Mutating a minibinder against a DUF4138 domain-containing protein from Salegentibacter

Target sequence: MKTLCQIFIFTPFFLLGQEVYYSPFTETYPNIYRSEFEKINRRIVFEPNDVTIVTETQHGKDIEILNIRETRYMDDRLIILCQNRSKRKITIALPEEHEELLYIDYYYRSPTTNKKIQLRFHIEEMRLDPDEPIKTGNI

Starting binder: LNYPAESTRIENAAAARIEAVLKNSKLSGEEKARQVQAIIEAADKEEIKVFFAAREERRRRRQ

A model of the two together, with the target as the first chain:
Amino acid sequence: MKTLCQIFIFTPFFLLGQEVYYSPFTETYPNIYRSEFEKINRRIVFEPNDVTIVTETQHGKDIEILNIRETRYMDDRLIILCQNRSKRKITIALPEEHEELLYIDYYYRSPTTNKKIQLRFHIEEMRLDPDEPIKTGNI
Amino acid sequence: LNYPAESTRIENAAAARIEAVLKNSKLSGEEKARQVQAIIEAADKEEIKVFFAAREERRRRRQ
Repeated sequence: MKTLCQIFIFTPFFLLGQEVYYSPFTETYPNIYRSEFEKINRRIVFEPNDVTIVTETQHGKDIEILNIRETRYMDDRLIILCQNRSKRKITIALPEEHEELLYIDYYYRSPTTNKKIQLRFHIEEMRLDPDEPIKTGNI
Repeated sequence: LNYPAESTRIENAAAARIEAVLKNSKLSGEEKARQVQAIIEAADKEEIKVFFAAREERRRRRQ
């Protein structure tokens, strides 16, 4: 059976369930604030149709829900093309296979300057159980 | 090297130093704000060091 397996689209495991990652540090490119790293506690939740980013701020939790429009595999990375509630394009990139996920990249255009911005969410080594529920709906 | 535990220790020490600054009646409000910010920045730098040190230690154990 020569090519039947090539017809099937490879689906990342988190698109069949839920994965939760914690990030205590964010790095910004280009470095607008001359800070190499900012201490920002985030949870990044991957679900079949959405990526949810919960950011702890001085005013409480900020919740961004990104609707997944397309998933691509490119250069050993999973590329997730998303749209936020304002219909702006957000791109999430991470390695497809890894023993330890080191970071998740978040690309957008700044709404005030229209420049391309890359955020790098550095991931805490000890991941949550993929089956552990998130608390974004119970704020 | 346990980053969550070290982060708690670092943040608790920083909180104690911030409290001492806020209680220092010899400092103006502007001086208090500057010193508090410096304490926060120093704690953040220490947490970054511990974070990447713990990550590097785990990587070496896998080799």

All structures and effects on binding described here were computed by a prediction model, and none was measured.

Round 1 tested F52Y, and the resulting complex was predicted to be less tight than the starting one. Phe52, in the binder's second helix, had rested against target Phe37 and His122. The tyrosine variant could not be placed reliably, perhaps because its hydroxyl suited this ring-lined patch poorly.

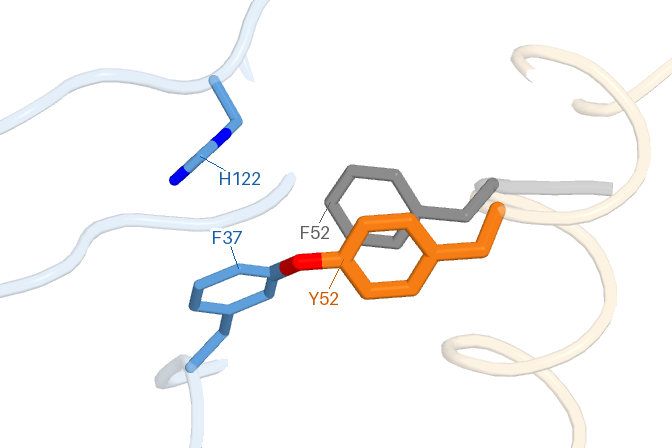
F52Y beside target Phe37 and His122, with the old side chain in gray, the new one in orange and target residues in blue. Only one of the repeated predictions is pictured each time, with dashes for its possible hydrogen bonds; the description keeps to bonds found in a majority of the models.

In round 2, per the model, R58M probably impaired recognition of the target. Binder Arg58 had formed salt bridges with target Glu100 and Glu125. Methionine is long but uncharged, which may explain why no dependable pose emerged.

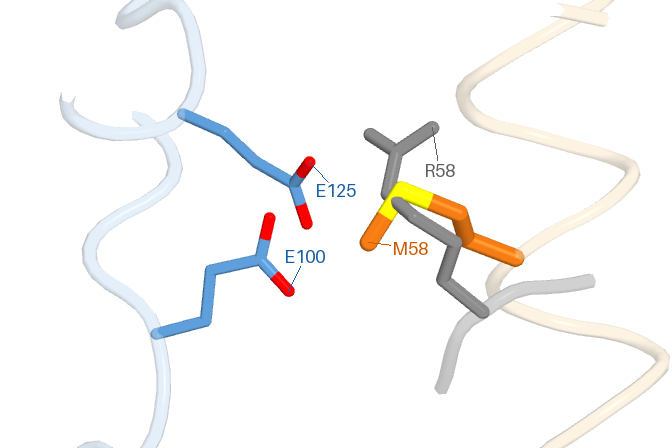
R58M with target Glu100 and Glu125.

Carrying F51E in round 3, the binder was expected to attach less firmly. Its Phe51 had lain against target Pro24, Phe25, His122, Ile123 and Glu124. The variant's placement was uncertain, plausibly because a carboxylate beside Glu124 had replaced a broad nonpolar ring.

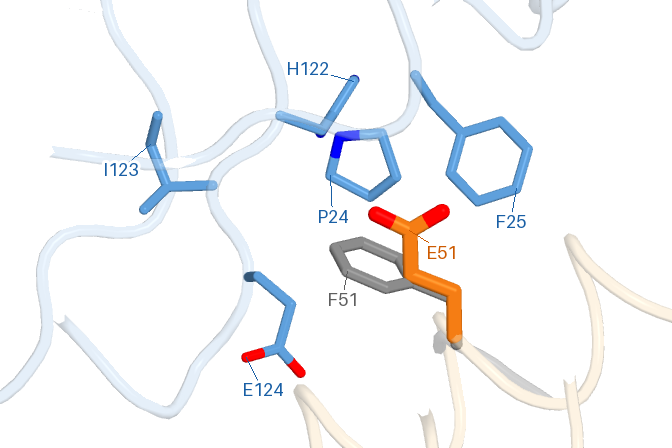
F51E overlaid on the earlier pose, with target Pro24, Phe25, His122, Ile123 and Glu124.

Round 4 combined E11L, D44W and F51R, which produced looser predicted binding than the running best, still the starting design. Binder Glu11 had only grazed target Lys39, and Asp44 had grazed Phe25 and Lys39. With no trustworthy pose, losing the Phe51 ring was the likeliest cause, though the mutations were not separated.

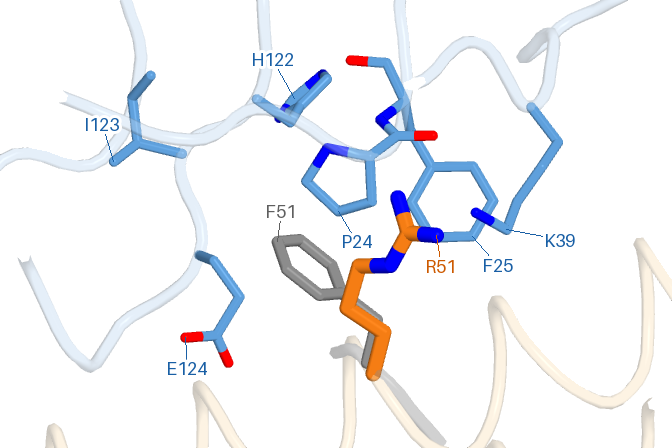
F51R overlaid on the earlier pose, with target Pro24, Phe25, Lys39, His122, Ile123 and Glu124.

Following F52Y and R62K in round 5, the target was predicted to be bound worse than by the running best. Binder Arg62 had paired with target Glu99 and Glu100. Lysine kept the charge, but the pose was unresolved, and because F52Y had already hurt alone, the lysine's effect remained unknown.

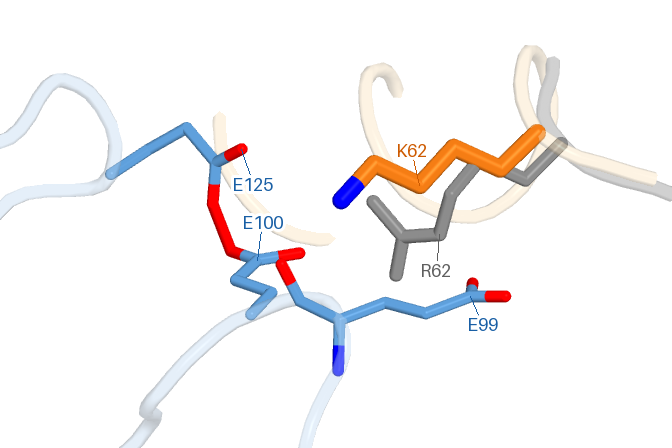
R62K overlaid on the earlier pose, with target Glu99, Glu100 and Glu125.

Were round 6's R55Y adopted, the model indicated, the target would be held more weakly. Binder Arg55 had hydrogen-bonded to the backbone of target Leu102 and Ile123. A rigid ring probably could not reach these loop atoms as a flexible polar chain did, and no reliable complex appeared.

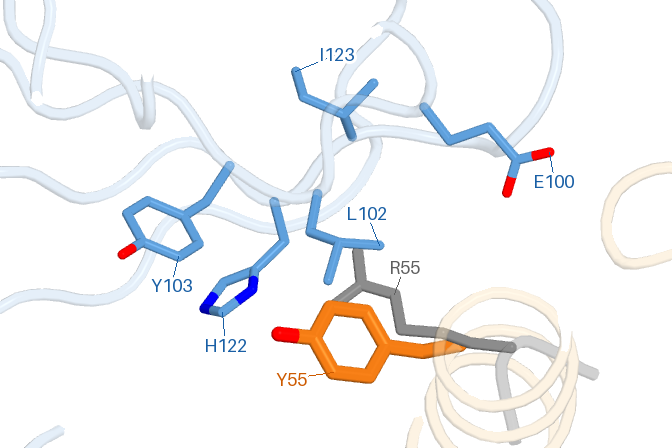
R55Y with target Glu100, Leu102, His122 and Ile123.

Round 7 introduced I48Q, and this complex was computed to be tighter than the running best. Gln48, in the binder's second helix, lay on target Phe25 and Phe37 just as isoleucine had, so local contacts did not explain the gain. Elsewhere, binder Asn2 and Pro4 reached target Met126, Arg55 traded its bond to target Ile123 for one to His122, and binder Glu47 stopped packing against target Lys39. I48Q was carried forward.

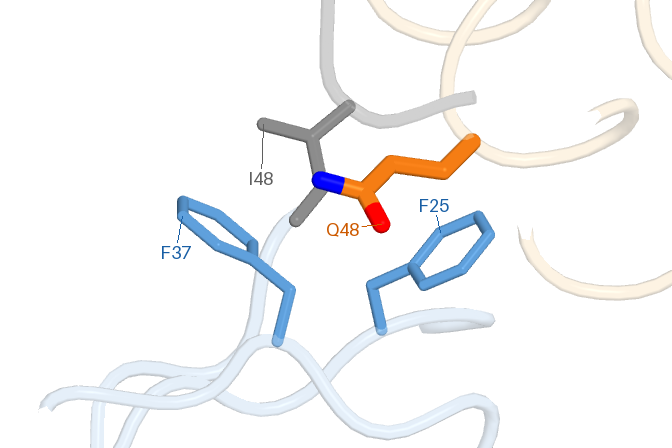
I48Q with target Phe25 and Phe37.

In round 8, the model suggested, F51M with F52W greatly impaired recognition. The two binder phenylalanines had covered the target from Pro24, Phe25 and Phe37 across to His122, Ile123 and Glu124. Both replacements were hydrophobic, yet the pose became uncertain, hinting that shape mattered at one or both positions.

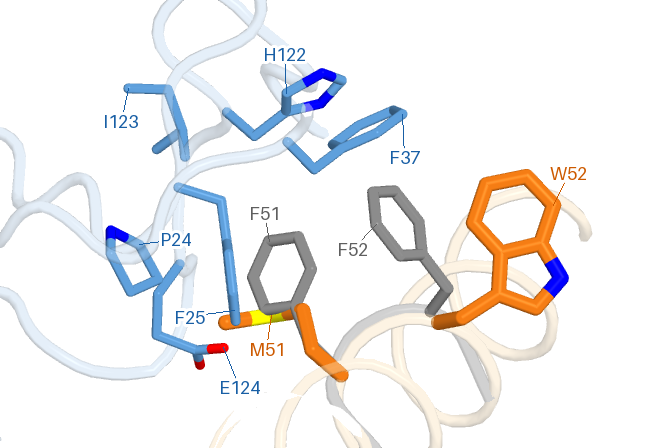
F51M and F52W overlaid on the earlier pose, with target Pro24, Phe25, Phe37, His122, Ile123 and Glu124.

With R61K in round 9, the binder was predicted to attach about as firmly as the running best. Neither side chain touched the target consistently from this spot near the binder's C-terminus, although binder Arg55 regained its bond to target Ile123. The mutation was set aside.

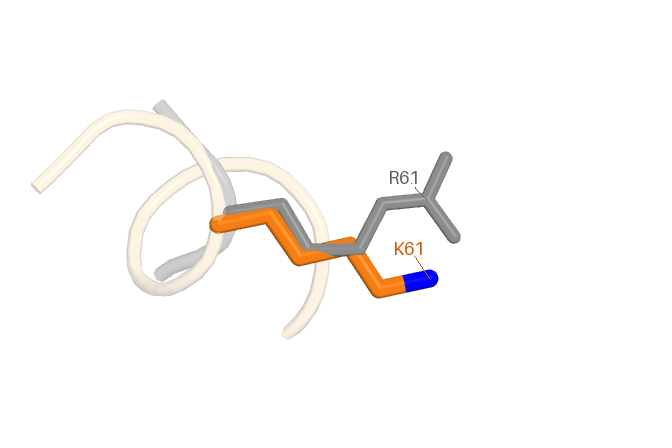
R61K, with no target residue close enough to draw.

Round 10 brought together N2H, Y3F and Q48N, which produced far looser modelled binding. Binder Asn2 had touched target Met126, Tyr3 had leaned on Pro24, Phe25 and Glu124, and Gln48 on Phe25 and Phe37. Removing the hydroxyl or shortening the amide could have mattered, but no credible pose emerged and no single mutation could be blamed.

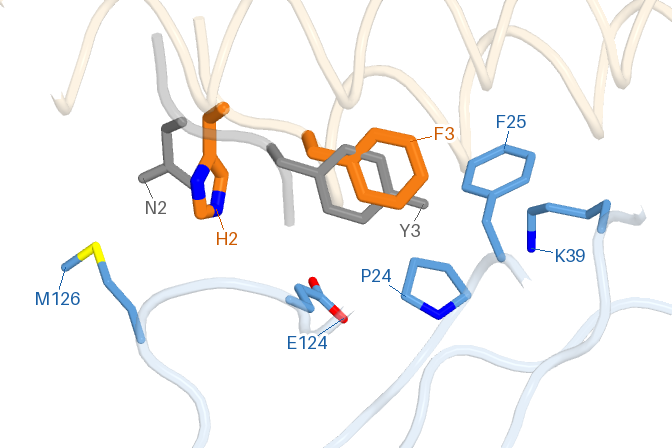
Y3F and N2H with target Pro24, Phe25, Lys39, Glu124 and Met126.

After I40P, D44W and R61K in round 11, the target was expected to be bound better than by the running best. In the binder's second helix, Pro40 settled against target Ile139, which isoleucine had only brushed. Trp44 kept the aspartate's contact with target Lys39 and added Ile139, its broad ring plausibly covering nonpolar parts of both. Binder Lys61 stayed clear of the target, and Asn2 lost its packing on target Met126. All three mutations were kept, with the credit undivided.

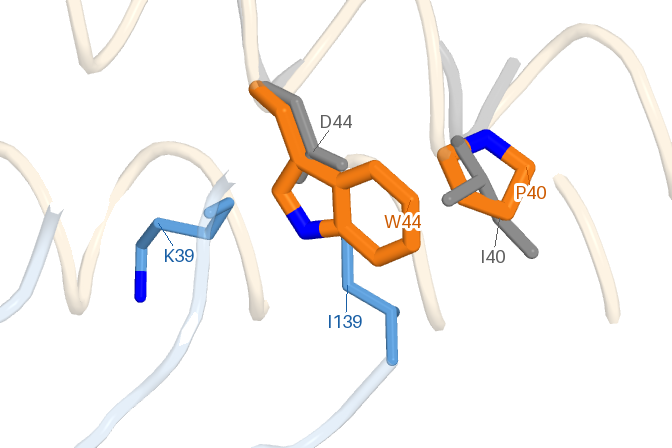
D44W and I40P with target Lys39 and Ile139.

Had round 12's R55G been adopted, the predicted hold on the target would have been far weaker. Binder Arg55 had been hydrogen-bonding to target His122 and the Leu102 backbone. Glycine offers no side chain and tends to destabilize helices, either of which could account for the poorly defined complex.

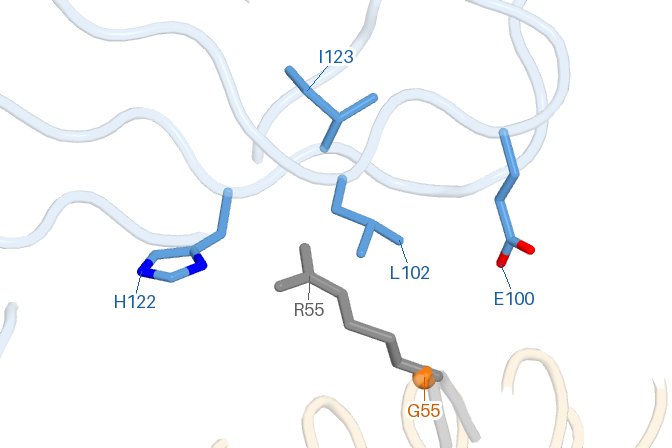
R55G with target Glu100, Leu102, His122 and Ile123.

Round 13 tested E41K, whose complex was modelled as tighter than the running best. Neither residue at this position in the binder's second helix made lasting contact with the target. The charge reversal may have acted indirectly, but the contacts gave no explanation. E41K was retained.

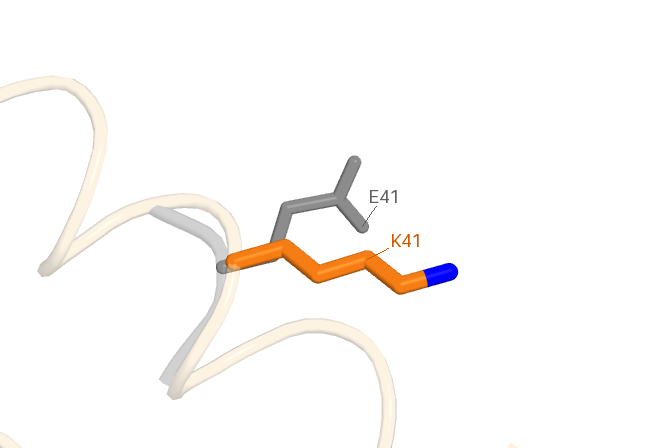
E41K, with no target residue near enough to draw.

In round 14, per the model, S7Y, P40V and F51L severely impaired recognition. Binder Ser7 had hydrogen-bonded to target Lys135, Pro40 had touched Ile139, and Phe51 had occupied the patch around Phe25 and His122. The model could not settle on a pose. Leucine may have been too small a substitute for the ring, though the other mutations confounded that reading.

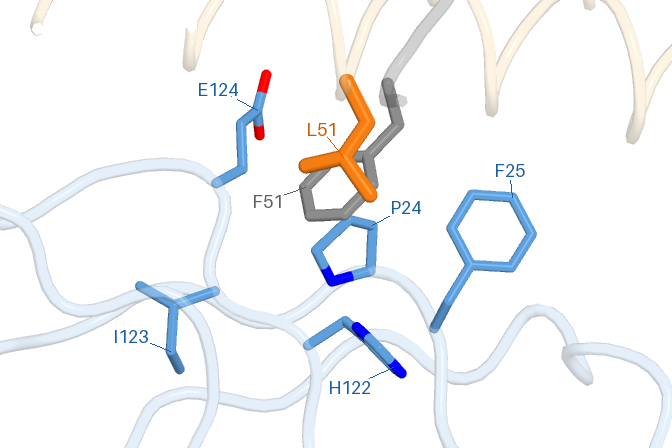
F51L with target Pro24, Phe25, His122, Ile123 and Glu124.

Bearing E47Q in round 15, the binder was predicted to attach much less firmly. Its Glu47 had by then formed a salt bridge with target Lys39. Glutamine is nearly the same size but neutral, so the absence of a reliable pose pointed to the charge.

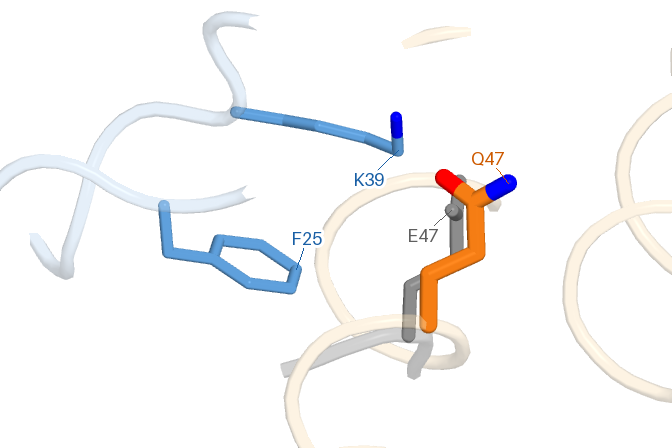
E47Q with target Phe25 and Lys39.

In round 16, R55Q produced looser computed binding than the running best. Binder Gln55 kept the hydrogen bonds to the backbone of target Leu102 and Ile123, but lost arginine's packing on Leu102 and its bond to His122, probably through shorter reach. Binder Glu47 gained target Phe25 and Arg62 gained Leu102 while leaving Glu99. Binder Pro4 and Pro40 lost target Met126 and Ile139, respectively.

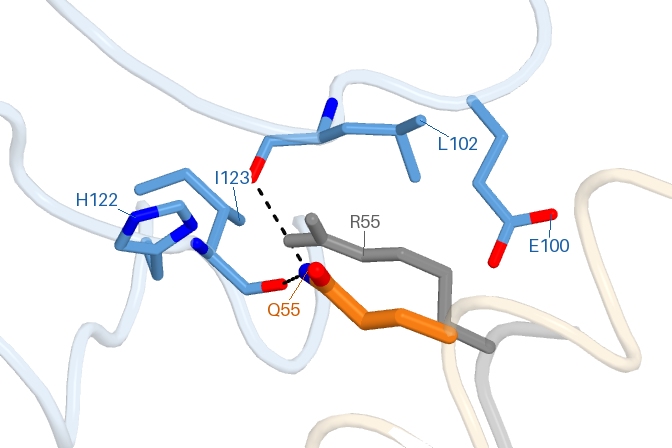
R55Q with target Glu100, Leu102, His122 and Ile123.

Following W44N in round 17, the target was predicted to be bound far worse. Binder Asn44 still touched target Lys39 but not Ile139. In the first helix, Ser7 lost its bond to target Lys135, and Glu11 lost both Ile139 and the Asn138 backbone. The tryptophan therefore seemed to help hold the target's C-terminal tail against the binder.

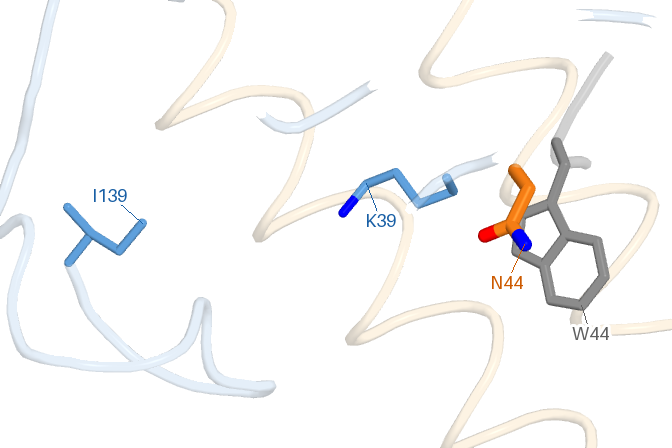
W44N with target Lys39 and Ile139.

Were round 18's N2V and R55Q adopted together, the model indicated, the target would be held more tightly. Binder Gln55 again bonded only to the backbone of target Leu102 and Ile123. Val2 made no steady contact where asparagine had skimmed target Met126, but neighboring Leu1 now lay against target Glu125 and Arg127, and binder Glu47 gained Phe25. Binder Pro4, Ser7 and Pro40 lost target Met126, Lys135 and Ile139, respectively. Since R55Q alone had hurt, N2V made the difference in this pairing, perhaps by repositioning the binder's N-terminus. Both were kept.

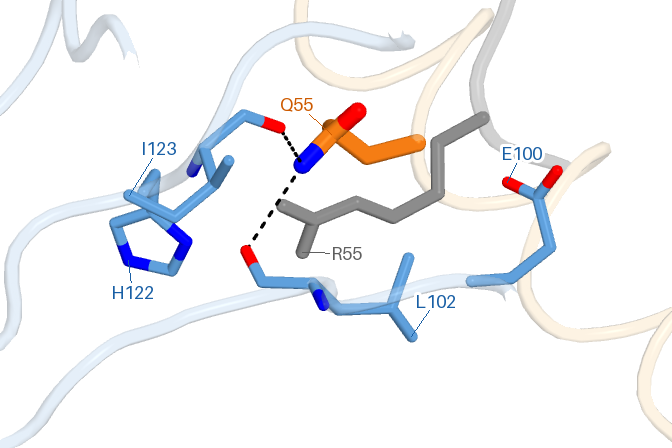
R55Q with target Glu100, Leu102, His122 and Ile123.

That design was the best overall, with a confidently modelled interface and far better predicted binding than the start. It carried N2V, I40P, E41K, D44W, I48Q, R55Q and R61K.

Final binder: LVYPAESTRIENAAAARIEAVLKNSKLSGEEKARQVQAIPKAAWKEEQKVFFAAQEERRRKRQ

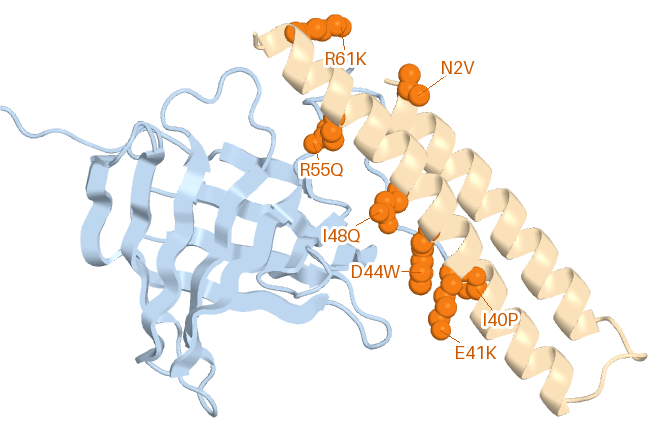
The whole final complex, with the target in pale blue, the binder in pale orange and side chains that differ from the start as orange spheres.

For this target, the predictions favored phenylalanines at binder positions 51 and 52, flanked by Tyr3 and Gln48, over the surface formed by target Pro24, Phe25, Phe37 and His122. They favored a negative charge at 47 for target Lys39, and a large ring at 44 against Lys39 and Ile139, with binder Glu11 also engaging the target's tail. Position 55 suited a flexible hydrogen-bond donor for the backbone of target Leu102 and Ile123, either arginine or, alongside Val2, glutamine. Position 58 suited arginine beside target Glu100 and Glu125, and lysine was preferred at 41 despite making no steady contact. The changes to avoid, by these predictions, were replacing either phenylalanine, neutralizing 47 or 58, shrinking 44, and putting tyrosine or glycine at 55.